A nanobody against a Y4mF family regulator

Our target is a Y4mF family transcriptional regulator from Kribbella, or possibly one domain of it. The site we are looking at is a largely helical surface with short stretches of loop.

Here is the target: MEIRSAHDLGAAVRQARARRRLTQEQLAREAGVSREWLIRLERGHARLELQLVLNTLAAAGLTLLVSDDDAATEDPTETAWEEVFSPLTAREPEHRRAVDG

And here is the starting nanobody: QVQLQESGGGLVQPGGSLRLSCAASGTSIRYNLMGWYRQAPGKERELVASINYLGGPYYAESVEGRFTISRDNVKNTLYLQMNSLKPEDTAMYYCRDKSYNSWGQGTQVTVSS

Structure prediction before any mutation:
Amino acid sequence: MEIRSAHDLGAAVRQARARRRLTQEQLAREAGVSREWLIRLERGHARLELQLVLNTLAAAGLTLLVSDDDAATEDPTETAWEEVFSPLTAREPEHRRAVDG
Amino acid sequence: QVQLQESGGGLVQPGGSLRLSCAASGTSIRYNLMGWYRQAPGKERELVASINYLGGPYYAESVEGRFTISRDNVKNTLYLQMNSLKPEDTAMYYCRDKSYNSWGQGTQVTVSS
Repeated sequence: MEIRSAHDLGAAVRQARARRRLTQEQLAREAGVSREWLIRLERGHARLELQLVLNTLAAAGLTLLVSDDDAATEDPTETAWEEVFSPLTAREPEHRRAVDG
Repeated sequence: QVQLQESGGGLVQPGGSLRLSCAASGTSIRYNLMGWYRQAPGKERELVASINYLGGPYYAESVEGRFTISRDNVKNTLYLQMNSLKPEDTAMYYCRDKSYNSWGQGTQVTVSS
């Protein structure tokens, strides 16, 4: 799943919570945050404590993975999973990636 | 590389107390969502308590008011203070770093009359 904004992250949390059949109150309690704080996260509020956001993702069973936009460029050592889930539209022209050296 | 080592379990009478410790190595737990889980024979492992990096705790209903989760960032150690213990608290107790999905080996708590 591609996350480009606080809104995307909030939607991901809401979807993960729904899959676990948890209420906002239940997830907030597991993450040690208030229900109101979780509501703000799920709505995409941009001014939240970053580390609490990460703890809440862990409580929801989510892992953040960060990939370089250059990873969309074909690399024979990379797995097909990145091509299925990555933003292929960000691929760079190949000649700009001339061999180092 | 993250290692979690539980200690402090044992045999105790109903109404008694135990303090479980979970020493972490290979990483700092300062920013992590940490938790205690337990598994009784024939049952699924269940979350007992968790604590976020600001000290915001969660407790399962069955232990609320009796158990206290805490963290010492200097010793890199997670604690579970268990008071007013009941026979139904008998289980293997596991420390978990939920941020890295790492588990300890467990420590047995037995509450018998």

Numbering runs sequentially along each chain, not by an antibody scheme. Every structure and binding effect you will meet is computed, not measured.

At the start, the nanobody's CDR1 and CDR2 lie against the target's Q51, L52 and N55, with CDR1 also reaching A58 and A59. CDR2 and nearby framework cover the target's R29 to G32. All swaps are in the nanobody, and each round is compared with the baseline, the best design so far.

Round 1. The predicted effect of S to Y at position 50 with S to R at position 99 is strongly negative. In CDR2, S50 hydrogen-bonds to the backbone of the target's E30, while in CDR3, S99 only grazes the target's N55 and A58. Both replacements are much bulkier, but the variant finds no reliable placement, so we cannot see whether crowding is the trouble.

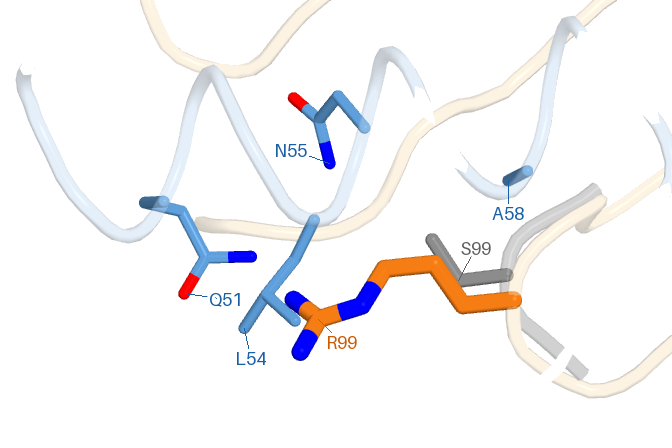
S to R at position 99, overlaid on the earlier pose near the target's Q51, L54, N55 and A58, with the old side chain gray, the new one orange and target residues blue. Here and below, any dashes link polar atoms that lie close in one sampled model; the text follows the consensus of the predictions, so the two can differ.

Round 2. We evaluate N to Y at position 52 with G to L at position 56, both in CDR2. This binder is predicted to bind far more weakly than the baseline. N52 hydrogen-bonds to the target's backbone at A31 and G32 and rests against its L52 and N55; G56 skims the target's G32. No trustworthy complex emerges, perhaps because a large ring cannot copy the compact amide's bonding.

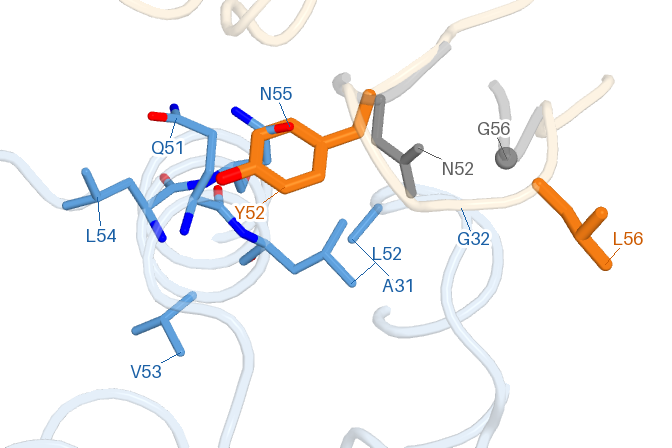
N to Y at position 52 and G to L at position 56, overlaid on the earlier pose by the target's A31, G32, L52 and N55.

Round 3. With L to A at position 33 and Y to F at position 58, estimated affinity is far below the baseline's. CDR1's L33 covers the target's N55, A58 and A59, and CDR2's Y58 leans on its R29 and E30. We remove hydrophobic bulk from one and a hydroxyl from the other. The new arrangement is uncertain, and either loss could matter.

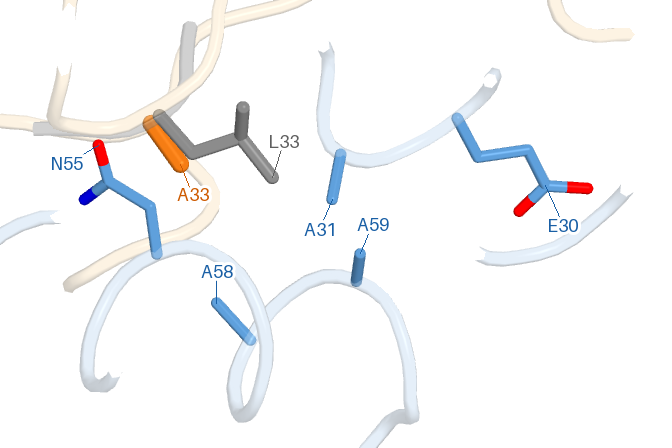
L to A at position 33, overlaid on the earlier pose by the target's E30, A31, N55, A58 and A59.

Round 4. The computed effect of Y to E at position 31 with Y to F at position 53 is strongly negative. Both tyrosines, in CDR1 and CDR2 respectively, lie against the target's Q51 and bond to its N55 through their backbones. Such bonds could in principle survive a swap, yet the variant has no dependable fit, and the contacts leave the cause open.

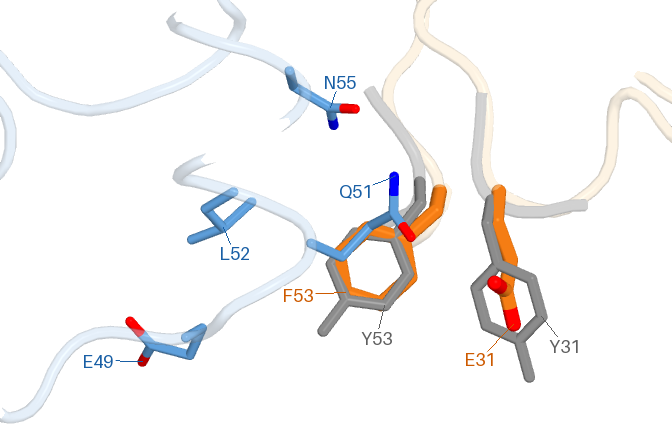
Y to E at position 31 and Y to F at position 53, with the target's E49, Q51, L52 and N55.

Round 5. Next come Y to V at position 53 and G to R at position 56. This binder is expected to bind more weakly than the baseline. Valine offers less surface than the ring that covers the target's Q51 and L52, and arginine brings bulk and charge beside its G32. Without a convincing placement, both remain suspects.

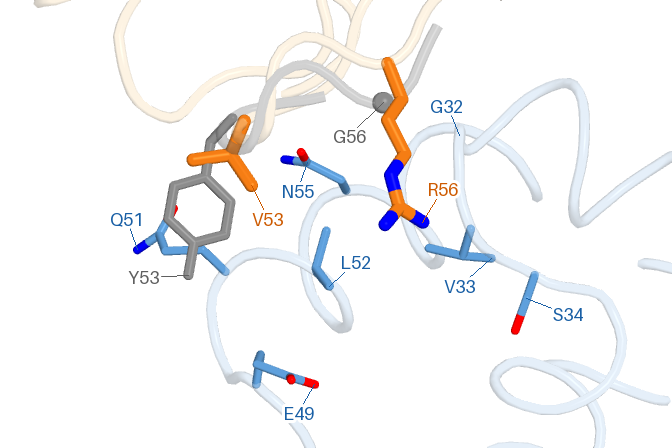
Y to V at position 53 and G to R at position 56, with the target's G32, E49, Q51, L52 and N55.

Round 6. For N to S at position 32 with N to H at position 52, estimated affinity is much lower than the baseline's. CDR1's N32 only brushes the target's N55, whereas N52 bonds to the target's backbone. Histidine can hydrogen-bond too, but with different geometry. That makes it the likelier cause, though the variant's position is unresolved.

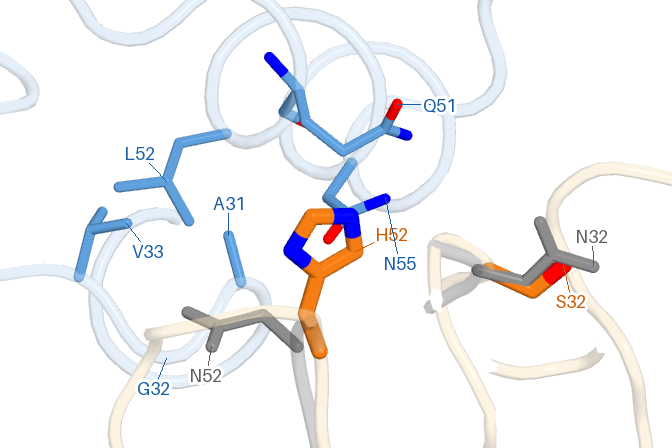
N to S at position 32 and N to H at position 52, overlaid on the earlier pose by the target's A31, G32, L52 and N55.

Round 7. The modelled effect of Y to R at position 31 with S to N at position 99 is strongly negative. A flexible, charged chain replaces the ring beside the target's Q51, and a short amide replaces the serine near its N55 and A58. We get no credible complex to tell us why.

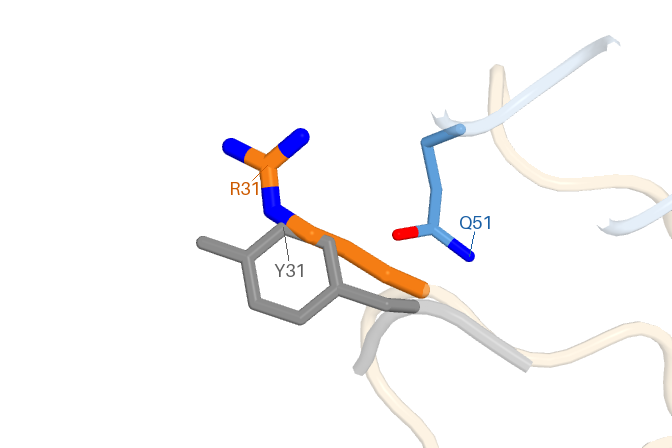
Y to R at position 31, overlaid on the earlier pose beside the target's Q51.

Round 8. We test N to D at position 32 with P to A at position 57. This binder is predicted to bind more strongly than the baseline. D32 touches the target's N55 as lightly as asparagine does. In CDR2, proline skims the target's R29 and G32, and alanine only G32. These faint contacts do not explain the gain. Both swaps join the baseline.

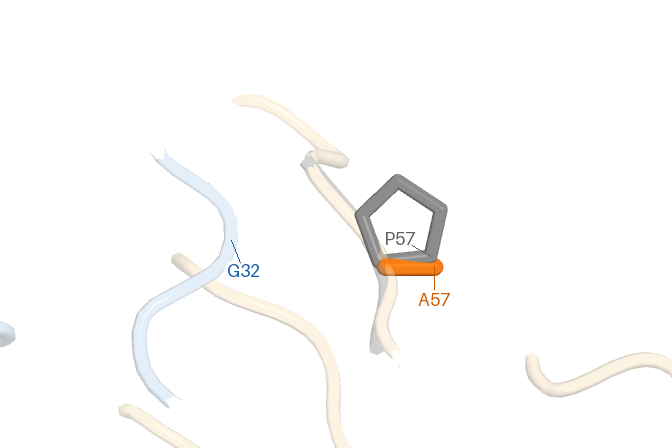
P to A at position 57, beside the target's G32.

Round 9. With K to R at position 98 and S to Q at position 99, both in CDR3, estimated affinity is higher than the baseline's. R98, like the lysine, only grazes the target's E30, A58 and A59. Q99, however, turns a glancing contact into hydrogen bonds with the target's N55 and the backbone of its L54. A neutral amide with this reach plausibly suits the spot, although the swaps are not tested separately. The nanobody's S50 loses its bond to the target's E30 backbone. We carry both swaps forward.

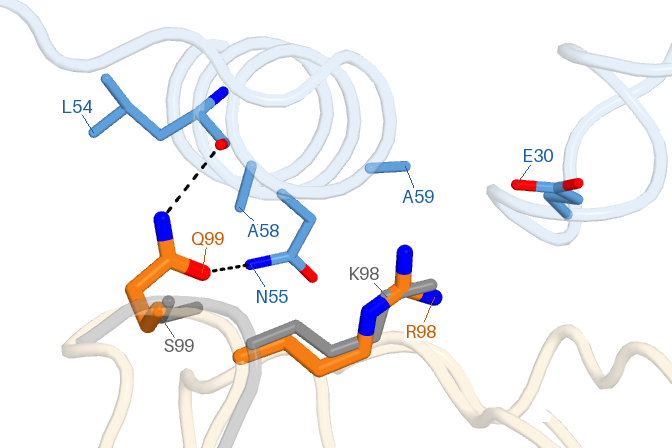
K to R at position 98 and S to Q at position 99, with the target's E30, L54, N55, A58 and A59.

Round 10. The predicted effect of Y to T at position 53 with Y to D at position 58 is strongly negative. In the current baseline, Y53 also lies against the target's E49 and hydrogen-bonds to it, while Y58 rests on the target's R29 and E30. Two short side chains probably cannot cover that ground, and the variant settles nowhere convincingly.

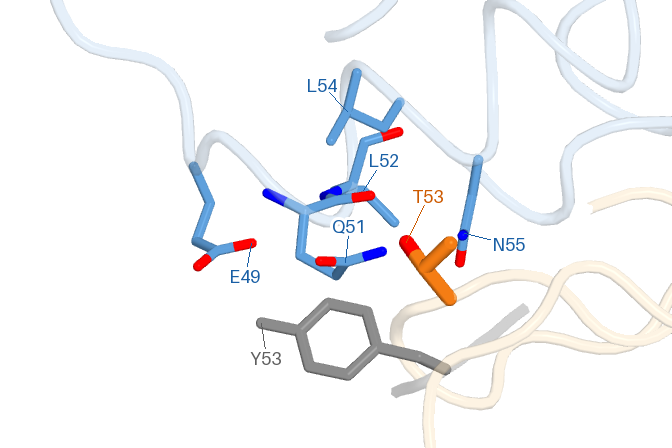
Y to T at position 53, overlaid on the earlier pose by the target's E49, Q51, L52 and N55.

Round 11. We evaluate Y to D at position 31 with Y to F at position 53. This binder is computed to bind more weakly than the baseline. D31 keeps the backbone bonds to the target's Q51 and N55. F53 still covers the target's Q51 and L52 but, lacking a hydroxyl, loses E49. That suggests the hydroxyl is useful, though the nanobody also sits differently and the aspartate may contribute.

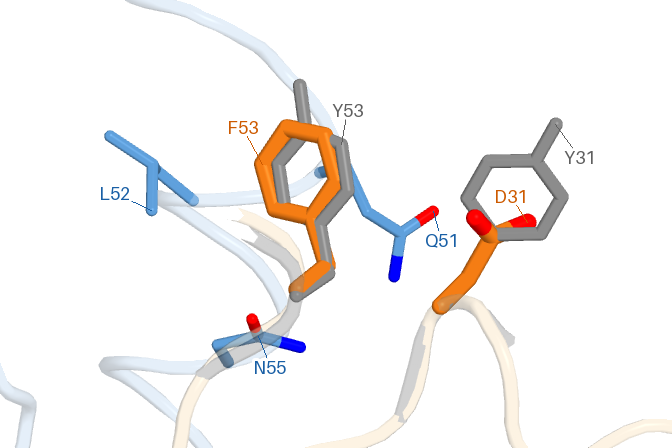
Y to D at position 31 and Y to F at position 53, with the old binder overlaid on the new pose by the target's Q51, L52 and N55.

Round 12. For S to P at position 50 with Y to R at position 100, estimated affinity is above the baseline's. Serine by now hardly meets the target's E30, whereas proline's compact ring sits against it. Position 100, in CDR3, makes no lasting contact either way. The nanobody's L33 trades the target's A58 for A31. Its Y58 leaves the target's E30 for G32 and hydrogen-bonds to the backbone of V33. This resettling may explain the gain, but we cannot credit proline alone. Both swaps stay.

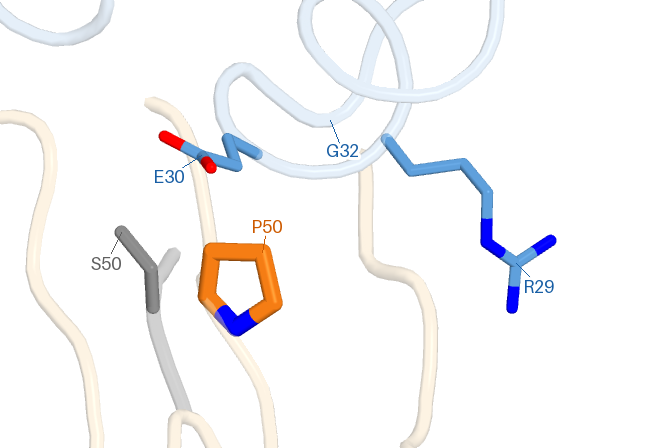
S to P at position 50, with the target's R29, E30 and G32.

Round 13. The expected effect of P to Y at position 50 with Y to T at position 53 is strongly negative. Y50 still meets the target's E30, but T53 loses the target's E49 and L52. The nanobody's Y31, L33 and L47 also lose contacts, with the target's Q51, A31 and E30 respectively, although Y58 regains E30. A ring added in one place apparently does not repay a ring removed in another.

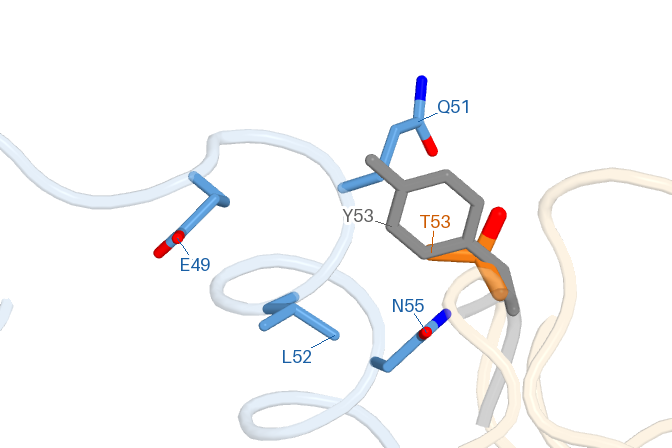
Y to T at position 53, with the target's E49, Q51, L52 and N55.

Round 14. Now take N to S at position 52 with Y to Q at position 58. This binder is predicted to bind far more weakly than the baseline. S52 keeps the bond to the target's G32 backbone but loses its A31, L52 and N55. Q58 holds only the target's R29, giving up G32 and V33. The unchanged Y53 also loses the target's E49 and L52, which suggests that these CDR2 contacts support one another.

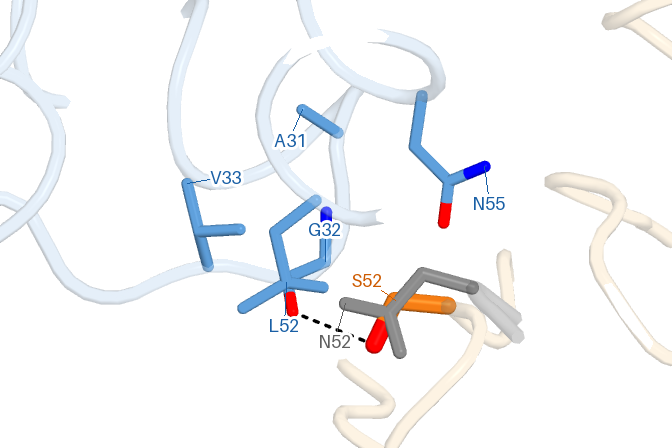
N to S at position 52, with the target's A31, G32, V33, L52 and N55.

Round 15. With Y to T at position 31 and Y to E at position 58, estimated affinity is far below the baseline's. T31 preserves the contacts with the target's Q51 and N55. E58 forms a salt bridge with the target's R29 but gives up its G32 and V33. An attractive charge pair may be worth less here than tyrosine's packing and hydrogen bond, though threonine could share the cost.

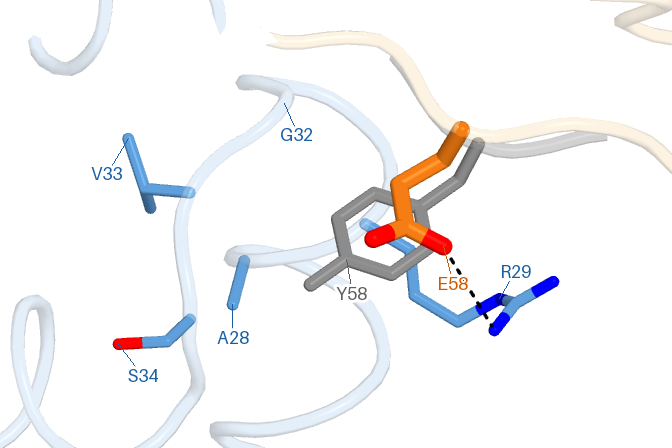
Y to E at position 58, with the target's R29, G32, V33 and S34.

Round 16. The computed effect of Y to F at position 53 with Y to K at position 58 is strongly negative. Phenylalanine cannot hydrogen-bond to the target's E49, and lysine replaces the ring beside the target's R29 with a like charge. Either could hurt, but the modelled complex is too uncertain to show it.

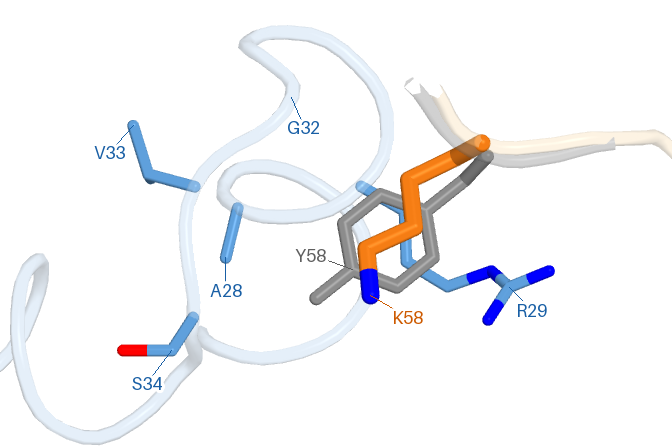
Y to K at position 58, overlaid on the earlier pose by the target's R29, G32, V33 and S34.

Round 17. We evaluate P to S at position 50 with Y to T at position 53. This binder is expected to bind far more weakly than the baseline. S50 recovers its bond to the target's E30 backbone, while T53 again loses the target's E49 and L52. The nanobody's L33 returns to the target's A58, and Y31 loses its bond to the target's Q51. Y58 slips from the target's G32 and V33 back to E30, supporting the idea that proline helps position it.

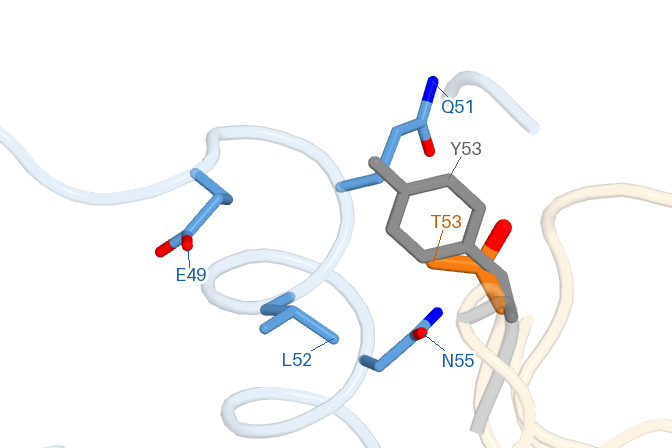
Y to T at position 53, with the target's E49, Q51, L52 and N55.

The best design overall comes from round 12 and combines the swaps of rounds 8, 9 and 12. It is predicted to bind far better than the start, with a confidently modelled interface.

Here is its sequence: QVQLQESGGGLVQPGGSLRLSCAASGTSIRYDLMGWYRQAPGKERELVAPINYLGGAYYAESVEGRFTISRDNVKNTLYLQMNSLKPEDTAMYYCRDRQRNSWGQGTQVTVSS

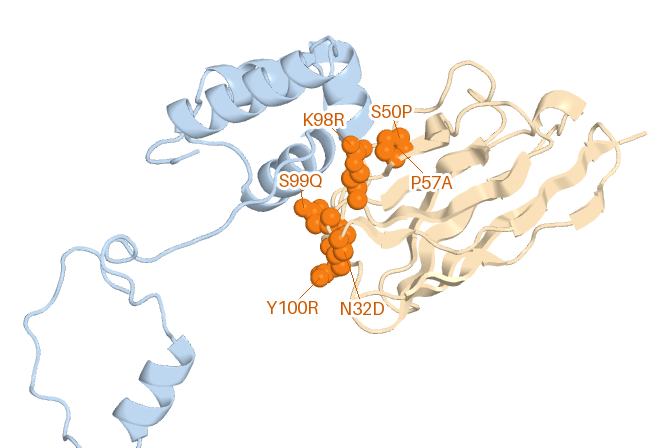
The final complex, with the target pale blue, the nanobody pale orange and side chains that differ from the start as orange spheres.

So what does this target want? The predictions favor an interface centered on the nanobody's CDR2. They favor a compact amide, N52, for the target's backbone at A31 and G32, and a ring with a hydroxyl at both 53 and 58. Y53 spans the target's E49, Q51 and L52, while Y58 covers its R29, G32 and V33. Nearby, the nanobody's nonpolar P50 and L47 meet the target's E30, its L54 meets the target's L52, and its Y59 backbone bonds to the target's R29.

In CDR1, the predictions favor keeping Y31 at the target's Q51 and N55, and hydrophobic L33 over its A31, N55 and A59. In CDR3, they favor long hydrogen-bonding side chains. Q99 reaches the target's L54 and N55. In the final model, R98 forms a salt bridge with the target's E30 and bonds to its backbone at A58 and A59, despite the like charge of the target's R20 nearby.

They disfavor replacing the nanobody's N52 or its tyrosines at 31, 53 and 58, even to gain a salt bridge, as well as shrinking L33 or adding large side chains at 50 and 56. Since every swap comes with a partner, these preferences rest on pairs, and they are firmest where different pairs agree.